Mutating a minibinder against a Herbaspirillum DUF1488 protein

The target is a DUF1488 domain-containing protein from Herbaspirillum.

Target sequence: MDIEVMGQYEIVLEAFSNLSNTGWMPFVTIYRGRSSSRRSICVVQRQRVETNLPAHSREQAIEAARAFAAQRIGNGRL

Starting binder sequence: NNSSLFEYAEYIIKGLDEIDELIGQYSSEELRELRKELRSQKRSLKKLQKELEEEDLSAEELREILREIERIKEKIQKIARKIEKKLAQ

Folding the sequences together gives this model.
């Protein structure tokens, strides 16, 4: 689980592997405010990040989740 | 959301079924017991999938289901290592 700050948002990045560790599923959660604060608001519920190709490493899955979060925040739909 | 964890559990079940199919041709008593263990873990994952389909779950409840999925995955990985050792003998 990786937690990163993007402007006023805090993002939680996760990756879950299959049994053989050959495929990884990326997940993202986005909070407005710090996720540890009682005033933080979850604006994107934890969800799977859709990718065209399966991630072959944890790092690749985390990058996909980060890119999704950056796009969602940059589009201003939050 | 619920479908994300459902897909995760399905990912694990697919791997489990592949292992079970591979060892199903052996008549070893030890492998038979390990197959029973695998099937027990599969039932636990299916139970979690049912909960994910039937309930409007809180964030806390989803986090607990994730922890359970992770725990079951670790158990299956241990069973798979035991199978691998037995077949190498």
């Amino acid at each position: 689980m990786d937690i990163e700050v993007m402007g006023q948002y805090e993002i939680v990045l996760e990756a879950f592997s299959n049994l053989s560790n050959t495929g990884w599923m990326p997940f993202v959660t986005i909070y407005r405010g710090r996720s540890s604060s009682r005033r933080s608001i979850c604006v994107v519920q934890r969800q799977r990040v859709e990718t065209n190709l399966p991630a072959h490493s944890r790092e690749q899955a985390i990058e996909a989740a980060r890119a999704f979060a950056a796009q969602r925040i940059g589009n201003g739909r939050l | 959301n619920n479908s994300s964890l459902f897909e995760y559990a399905e990912y694990i079940i697919k791997g489990l079924d592949e292992i079970d199919e591979l060892i199903g041709q052996y008549s070893s008593e030890e492998l038979r017991e390990l197959r029973k263990e695998l099937r027990s873990q599969k039932r636990s994952l299916k139970k979690l999938q049912k909960e994910l389909e039937e309930e409007d779950l809180s964030a806390e409840e989803l986090r607990e289901i994730l922890r359970e999925i992770e725990r079951i995955k670790e158990k299956i990985q241990k069973i798979a290592r035991k199978i691998e050792k037995k077949l190498a003998q």

All structures and binding outcomes described here are computational predictions, and none was measured in an experiment.

Round 1 introduced Tyr8Phe/Glu60Lys into the starting binder, which served as the template, the best design so far. Tyr8, in the binder's first helix, lay against target Phe16 and Met25, while Glu60, in its third helix, had no consistent partner. Predicted binding was reduced, and the variant could not be placed reliably on the target. Either the lost hydroxyl or the reversed charge could have been responsible.

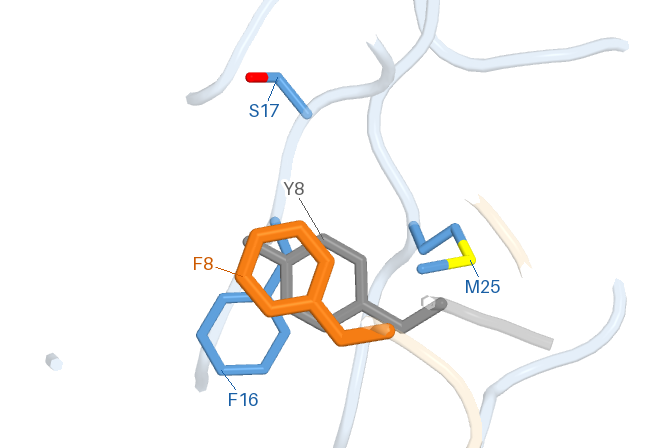
Tyr8Phe beside target Phe16, Ser17 and Met25, with the old side chain in gray, the new one in orange and target residues in blue. The close-ups each come from a single predicted structure, whose polar contacts are dashed; the discussion ignores those that don't recur across predictions.

Round 2 combined Tyr8Trp/Gly15Leu, enlarging the ring that met target Phe16 and Met25 and adding a side chain where binder Gly15 had just brushed target Leu19. The pair underperformed in silico, with no dependable binding geometry. Both mutations add bulk, so crowding is plausible, though neither was tested alone.

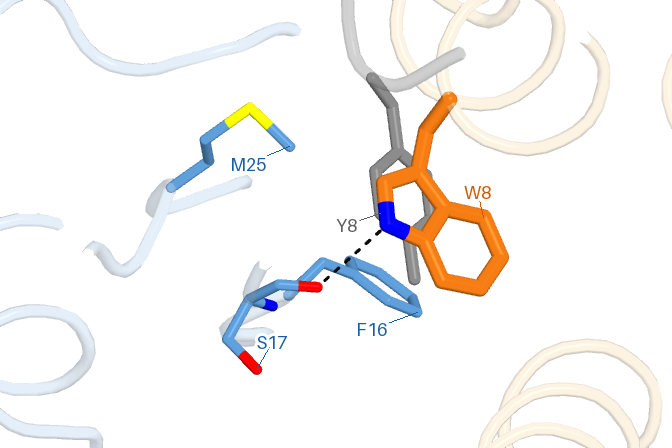
Tyr8Trp shown with target Phe16, Ser17 and Met25.

In round 3 the mutations were Glu7Asp/Tyr11Gln/Ile19Met, all in the first helix. Binder Glu7 formed a salt bridge with target Arg48, and binder Ile19 grazed target Leu19. Binder Tyr11 covered target Ser17, Asn18, Gly23 and Met25 and hydrogen bonded to the Gly23 backbone. Predicted affinity fell, and the arrangement of the complex became uncertain. Aspartate has less reach than glutamate, and glutamine lacks tyrosine's broad face, so more than one interaction may have suffered.

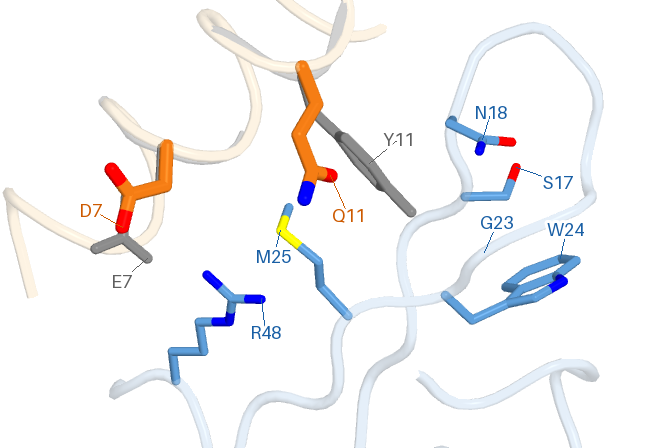
Tyr11Gln and Glu7Asp overlaid on the template's pose, with target Ser17, Asn18, Gly23, Trp24, Met25 and Arg48.

Round 4 tested Arg32Lys in the binder's second helix, where the arginine made no lasting contact with the target. Predicted binding was essentially unchanged, although the variant's placement was uncertain. Keeping a positive charge away from the interface would be expected to matter little. The template stayed as it was.

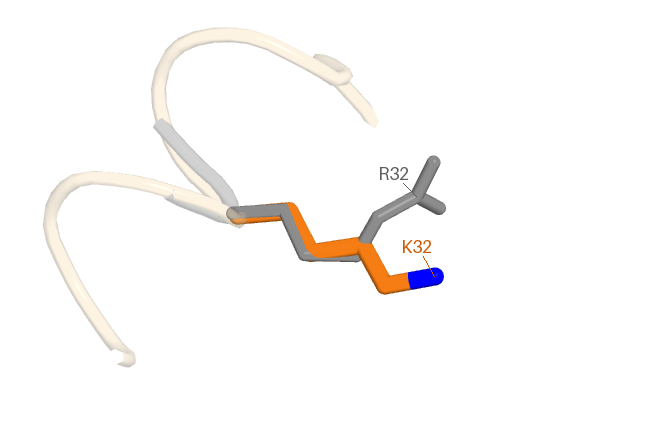
Arg32Lys overlaid on the template's pose, with no target residue near enough to be drawn.

Round 5 made Ser4Leu near the start of the first helix, where the binder's serine rested against target Phe27. Predicted affinity dropped, and no trustworthy pose emerged. Leucine might seem a natural partner for an aromatic ring, but this spot may suit a small, polar side chain better.

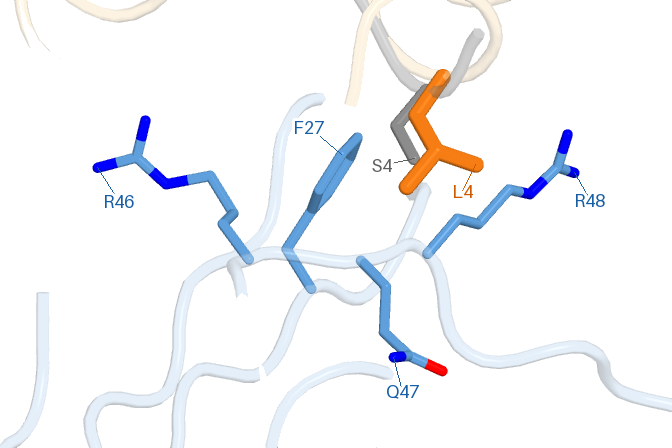
Ser4Leu with target Phe27, Arg46, Gln47 and Arg48.

Round 6 tried Tyr8Asn, exchanging the binder ring that lay on target Phe16 and Met25 for a short amide. This variant underperformed the template in silico and had no well-defined position on the target. In this background, asparagine probably did not make up for the lost nonpolar contact.

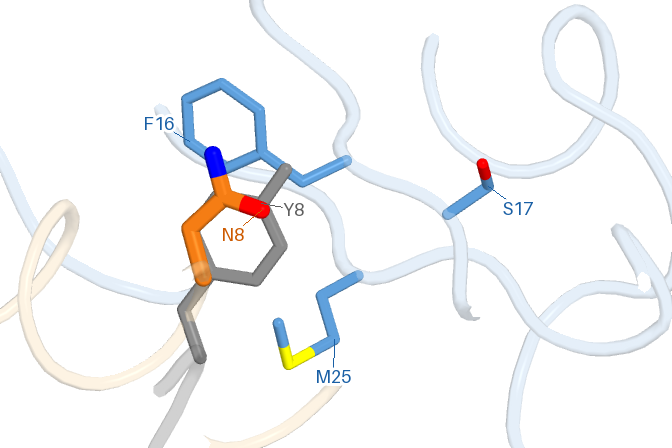
Tyr8Asn near target Phe16, Ser17 and Met25.

Round 7 turned to the third helix with Lys73Gln. The binder's lysine hydrogen bonded to both the backbone and the side chain of target Ser17. Predicted binding was reduced, and the docking was unreliable. Glutamine can donate hydrogen bonds too, but it is shorter and uncharged, and may have been unable to serve both acceptors.

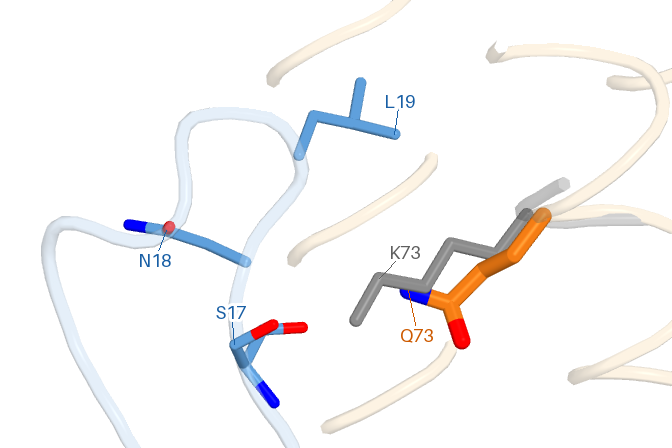
Lys73Gln overlaid on the template's pose, with target Ser17, Asn18 and Leu19.

Round 8 brought together Tyr11Leu/Ile19Ala/Lys73Arg. These replaced the binder's tyrosine over target Ser17, Asn18, Gly23 and Met25, its isoleucine at the edge of target Leu19, and its lysine bonded to target Ser17. Predicted affinity fell, leaving no credible pose to inspect. Leucine cannot supply tyrosine's hydroxyl, and arginine presents its charge in a different geometry from lysine, but the individual effects could not be separated.

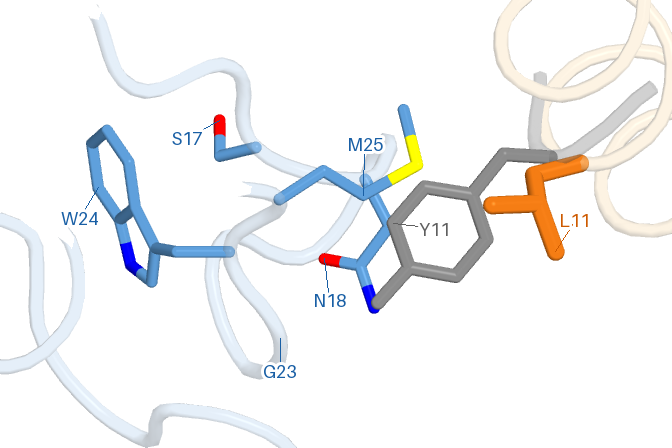
Tyr11Leu overlaid on the template's pose, with target Ser17, Asn18, Gly23, Trp24 and Met25.

Round 9 placed Lys73Met at the binder position that bonded to target Ser17. The result was reduced predicted binding and an unresolved binding mode. Methionine resembles lysine's long stem without its amino group. Taken with the glutamine result, this suggests that the charged tip matters, and that length alone is not enough.

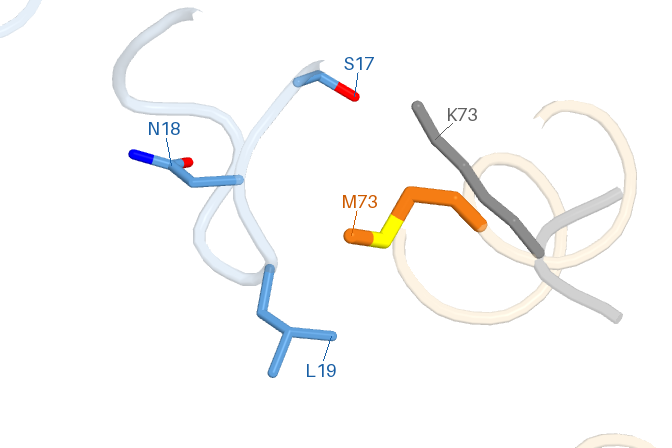
Lys73Met with target Ser17, Asn18 and Leu19.

Round 10 used Tyr8Ile, putting a branched aliphatic residue in place of the binder ring on target Phe16 and Met25. Predicted affinity held about level, and the template was retained. Ile8 contacted target Phe16 and Phe27, and binder Ile12 and Lys73 also came against Phe16. However, binder Glu7 lost its salt bridge to target Arg48, and binder Tyr11 no longer lay on target Gly23. The gains and losses may have cancelled. Position 8 evidently did not require an aromatic ring.

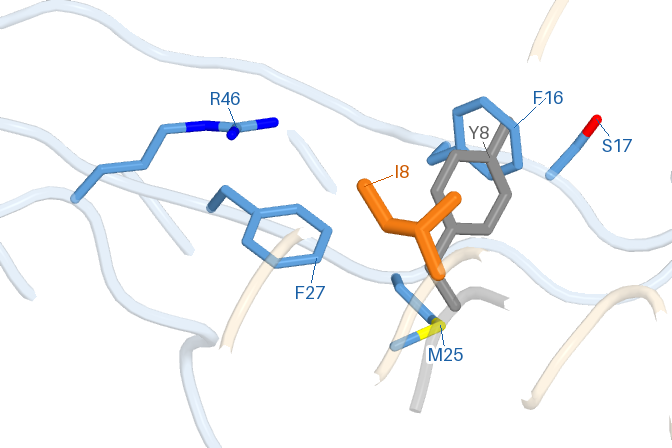
Tyr8Ile with target Phe16, Ser17, Met25, Phe27 and Arg46.

Round 11 combined Tyr8Asn/Leu16Ile/Glu70His. In the template, binder Tyr8 met target Phe16 and Met25, binder Leu16 skimmed target Leu19, and binder Glu70 lightly touched target Phe16. Predicted affinity rose sharply, and this variant became the template. The binder shifted, leaving Asn8 in faint contact with target Phe16 and Arg46, Ile16 still at the fringe of target Leu19, and His70 without a consistent partner. Binder Ile12 now reached target Phe16, binder Leu52 met target Arg46, and binder Leu57 made a backbone hydrogen bond with target Tyr31, while binder Ser4 left target Phe27. Since Tyr8Asn alone had underperformed, the gain depended on at least one of its companions, perhaps by letting the whole binder settle differently.

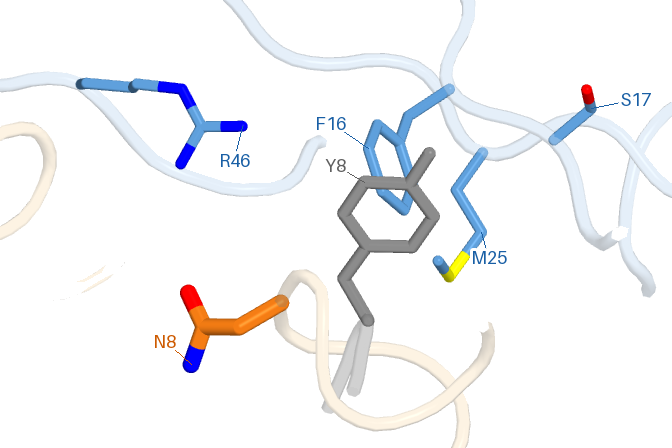
Tyr8Asn with target Phe16, Ser17, Met25 and Arg46.

Round 12 applied Gln77Glu to this template. Gln77, in the binder's third helix, hydrogen bonded to the backbone of target Leu19. Predicted binding was reduced. Glu77 only brushed target Leu19 and Asn21, probably because a carboxylate cannot donate a hydrogen bond as an amide can. Elsewhere, binder Ser4 and Leu5 engaged target Arg46, and binder His70 hydrogen bonded to target Glu14. Binder Leu52 lost target Arg46, and binder Leu57 and Ser58 lost their backbone bonds with target Tyr31.

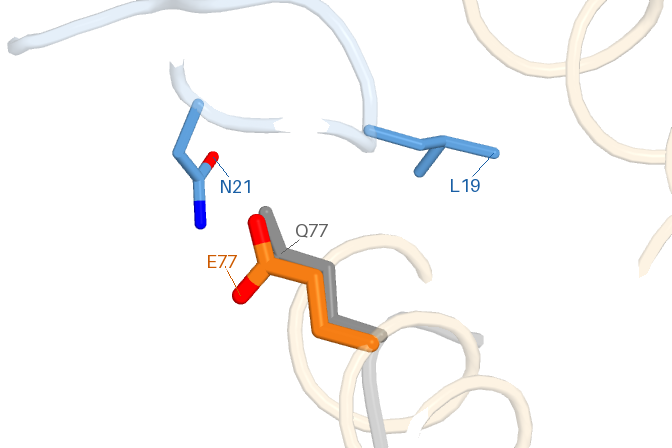
Gln77Glu with the earlier binder overlaid on the new pose, beside target Leu19 and Asn21.

Round 13 paired Ile12Ala/Leu62Tyr. Binder Ile12 sat against target Phe16 and Leu19, and binder Leu62, in the third helix, against target Val12, Thr29 and Tyr31. Predicted affinity fell steeply, and no convincing complex was obtained. Alanine may have left a gap between two hydrophobic target residues, tyrosine may have been too large for its site, or both.

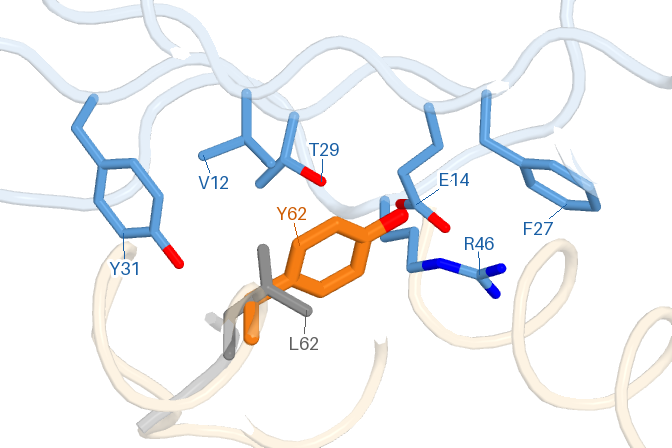
Leu62Tyr overlaid on the template's pose, with target Val12, Glu14, Phe27, Thr29, Tyr31 and Arg46.

Round 14 introduced Ile12Gln/Leu57Met/Ile69Leu. Besides Ile12 on target Phe16 and Leu19, this changed the binder's loop residue Leu57, which had a backbone bond with target Tyr31, and its Ile69, which grazed target Phe16. The variant underperformed by a wide margin in silico and lacked a reliable pose. A polar amide at a hydrophobic contact is a likely cause. Both large losses involving position 12 point that way, although each included other mutations.

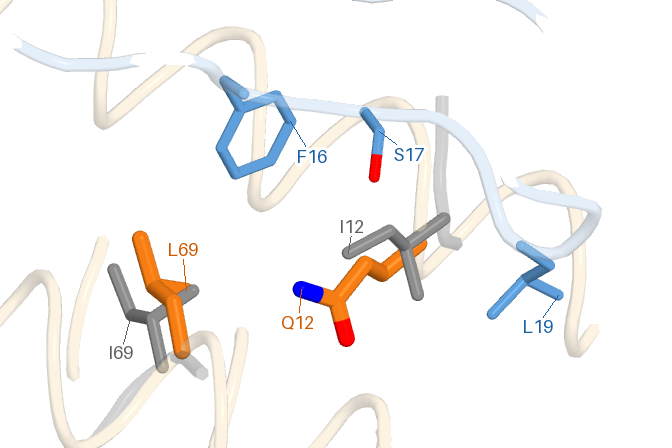
Ile12Gln and Ile69Leu overlaid on the template's pose, with target Phe16, Ser17 and Leu19.

Round 15 made His70Glu, restoring the starting residue at a binder position with no persistent target contact in the template. Predicted binding was greatly reduced, and the placement became uncertain. This single reversal showed that the template depended on having histidine there in place of glutamate, which its contacts do not explain. One possibility is that glutamate is repelled by target Glu14, which His70 had reached in round 12.

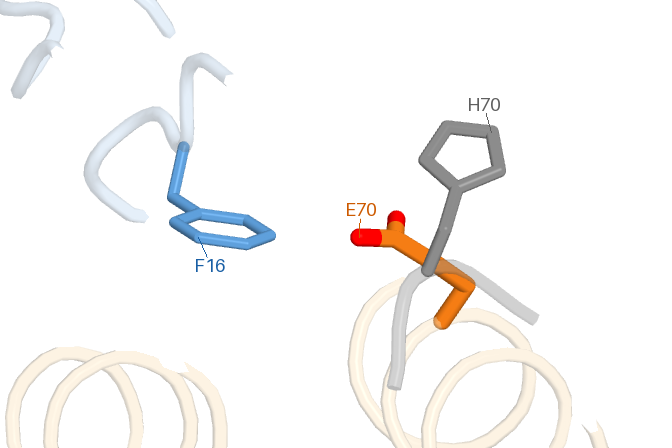
His70Glu beside target Phe16.

Round 16 exchanged charges in the binder's second helix with Glu29Lys/Lys42Glu. Neither original residue had a regular partner on the target. The pair outperformed the template in silico and was carried forward. The new side chains also stayed off the target, but binder Asn8 gained a hydrogen bond to target Arg46, and binder Lys73 came against target Phe16. The net charge was the same, so any effect was presumably indirect, and its cause remained unclear.

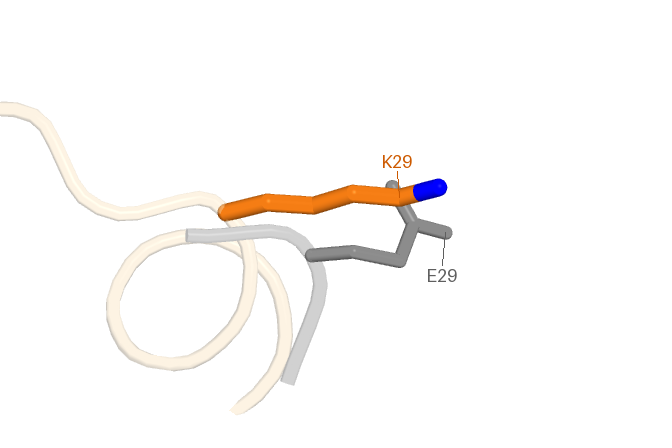
Glu29Lys, with no target residue close enough to be shown.

Round 17 tested Ile76Ala, trimming a side chain in the binder's third helix that lay against target Leu19. Predicted affinity rose, and the mutation was kept. Ala76 retained only slight contact with that leucine, and the binder shifted again. Binder Ser4 returned to target Phe27 and hydrogen bonded to the backbone and side chain of target Arg46, while the contacts of binder Leu52, Leu57 and Ser58 with target Arg46 and Tyr31 disappeared. A similar exchange had accompanied the loss in round 12, so it cannot explain the gain by itself. The smaller residue may have let the helices seat more comfortably while preserving binder Gln77's bond to the target.

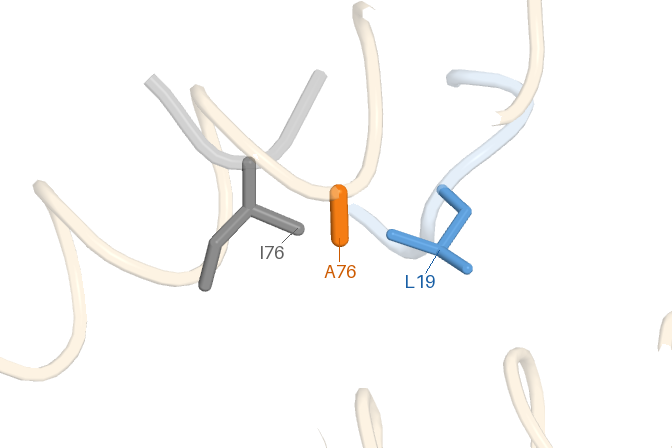
Ile76Ala beside target Leu19.

The best design overall came from round 17 and carried Tyr8Asn/Leu16Ile/Glu29Lys/Lys42Glu/Glu70His/Ile76Ala. It far outperformed the starting binder in silico, and its interface was predicted with confidence.

Final binder sequence: NNSSLFENAEYIIKGIDEIDELIGQYSSKELRELRKELRSQERSLKKLQKELEEEDLSAEELREILREIHRIKEKAQKIARKIEKKLAQ

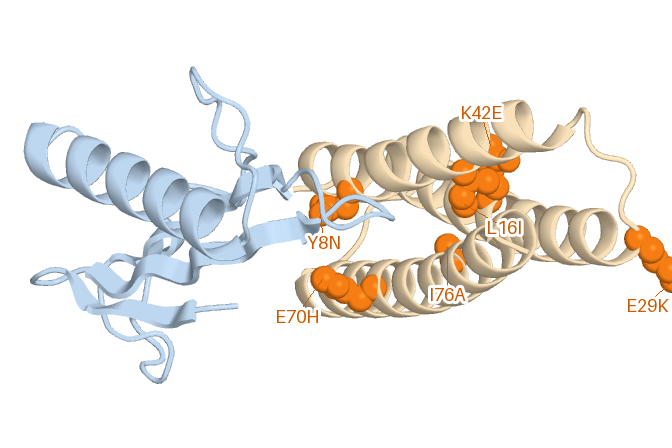
The final complex, with the target in pale blue, the binder in pale orange and the side chains that differ from the start as orange spheres.

The predictions favor a binder whose first and third helices close around target Phe16 and the neighboring loop containing Leu19. In the final model, binder Asn8, Tyr11, Ile12, Ile69, His70 and Lys73 all met target Phe16. Position 12 appears to need a hydrophobic side chain spanning target Phe16 and Leu19, and position 11 a tyrosine that covers target Met25 and bonds to the Gly23 backbone, though both were changed only in combinations. Single mutations support lysine at 73 for target Ser17, and glutamine at 77 for the target's Leu19 backbone and Asn21.

Toward the start of the first helix, the predictions favor polar partners for the target's arginines: Ser4 and Asn8 for Arg46, and Glu7 for Arg48. Asn8 belonged to an improved design only when Ile16 and His70 accompanied it. Alanine was preferred to isoleucine at binder position 76, so more hydrophobic bulk did not always help. The predictions argue against leucine at binder position 4, glutamate at 70 or 77, and neutral replacements for Lys73, and they suggest caution with small or polar residues at 12.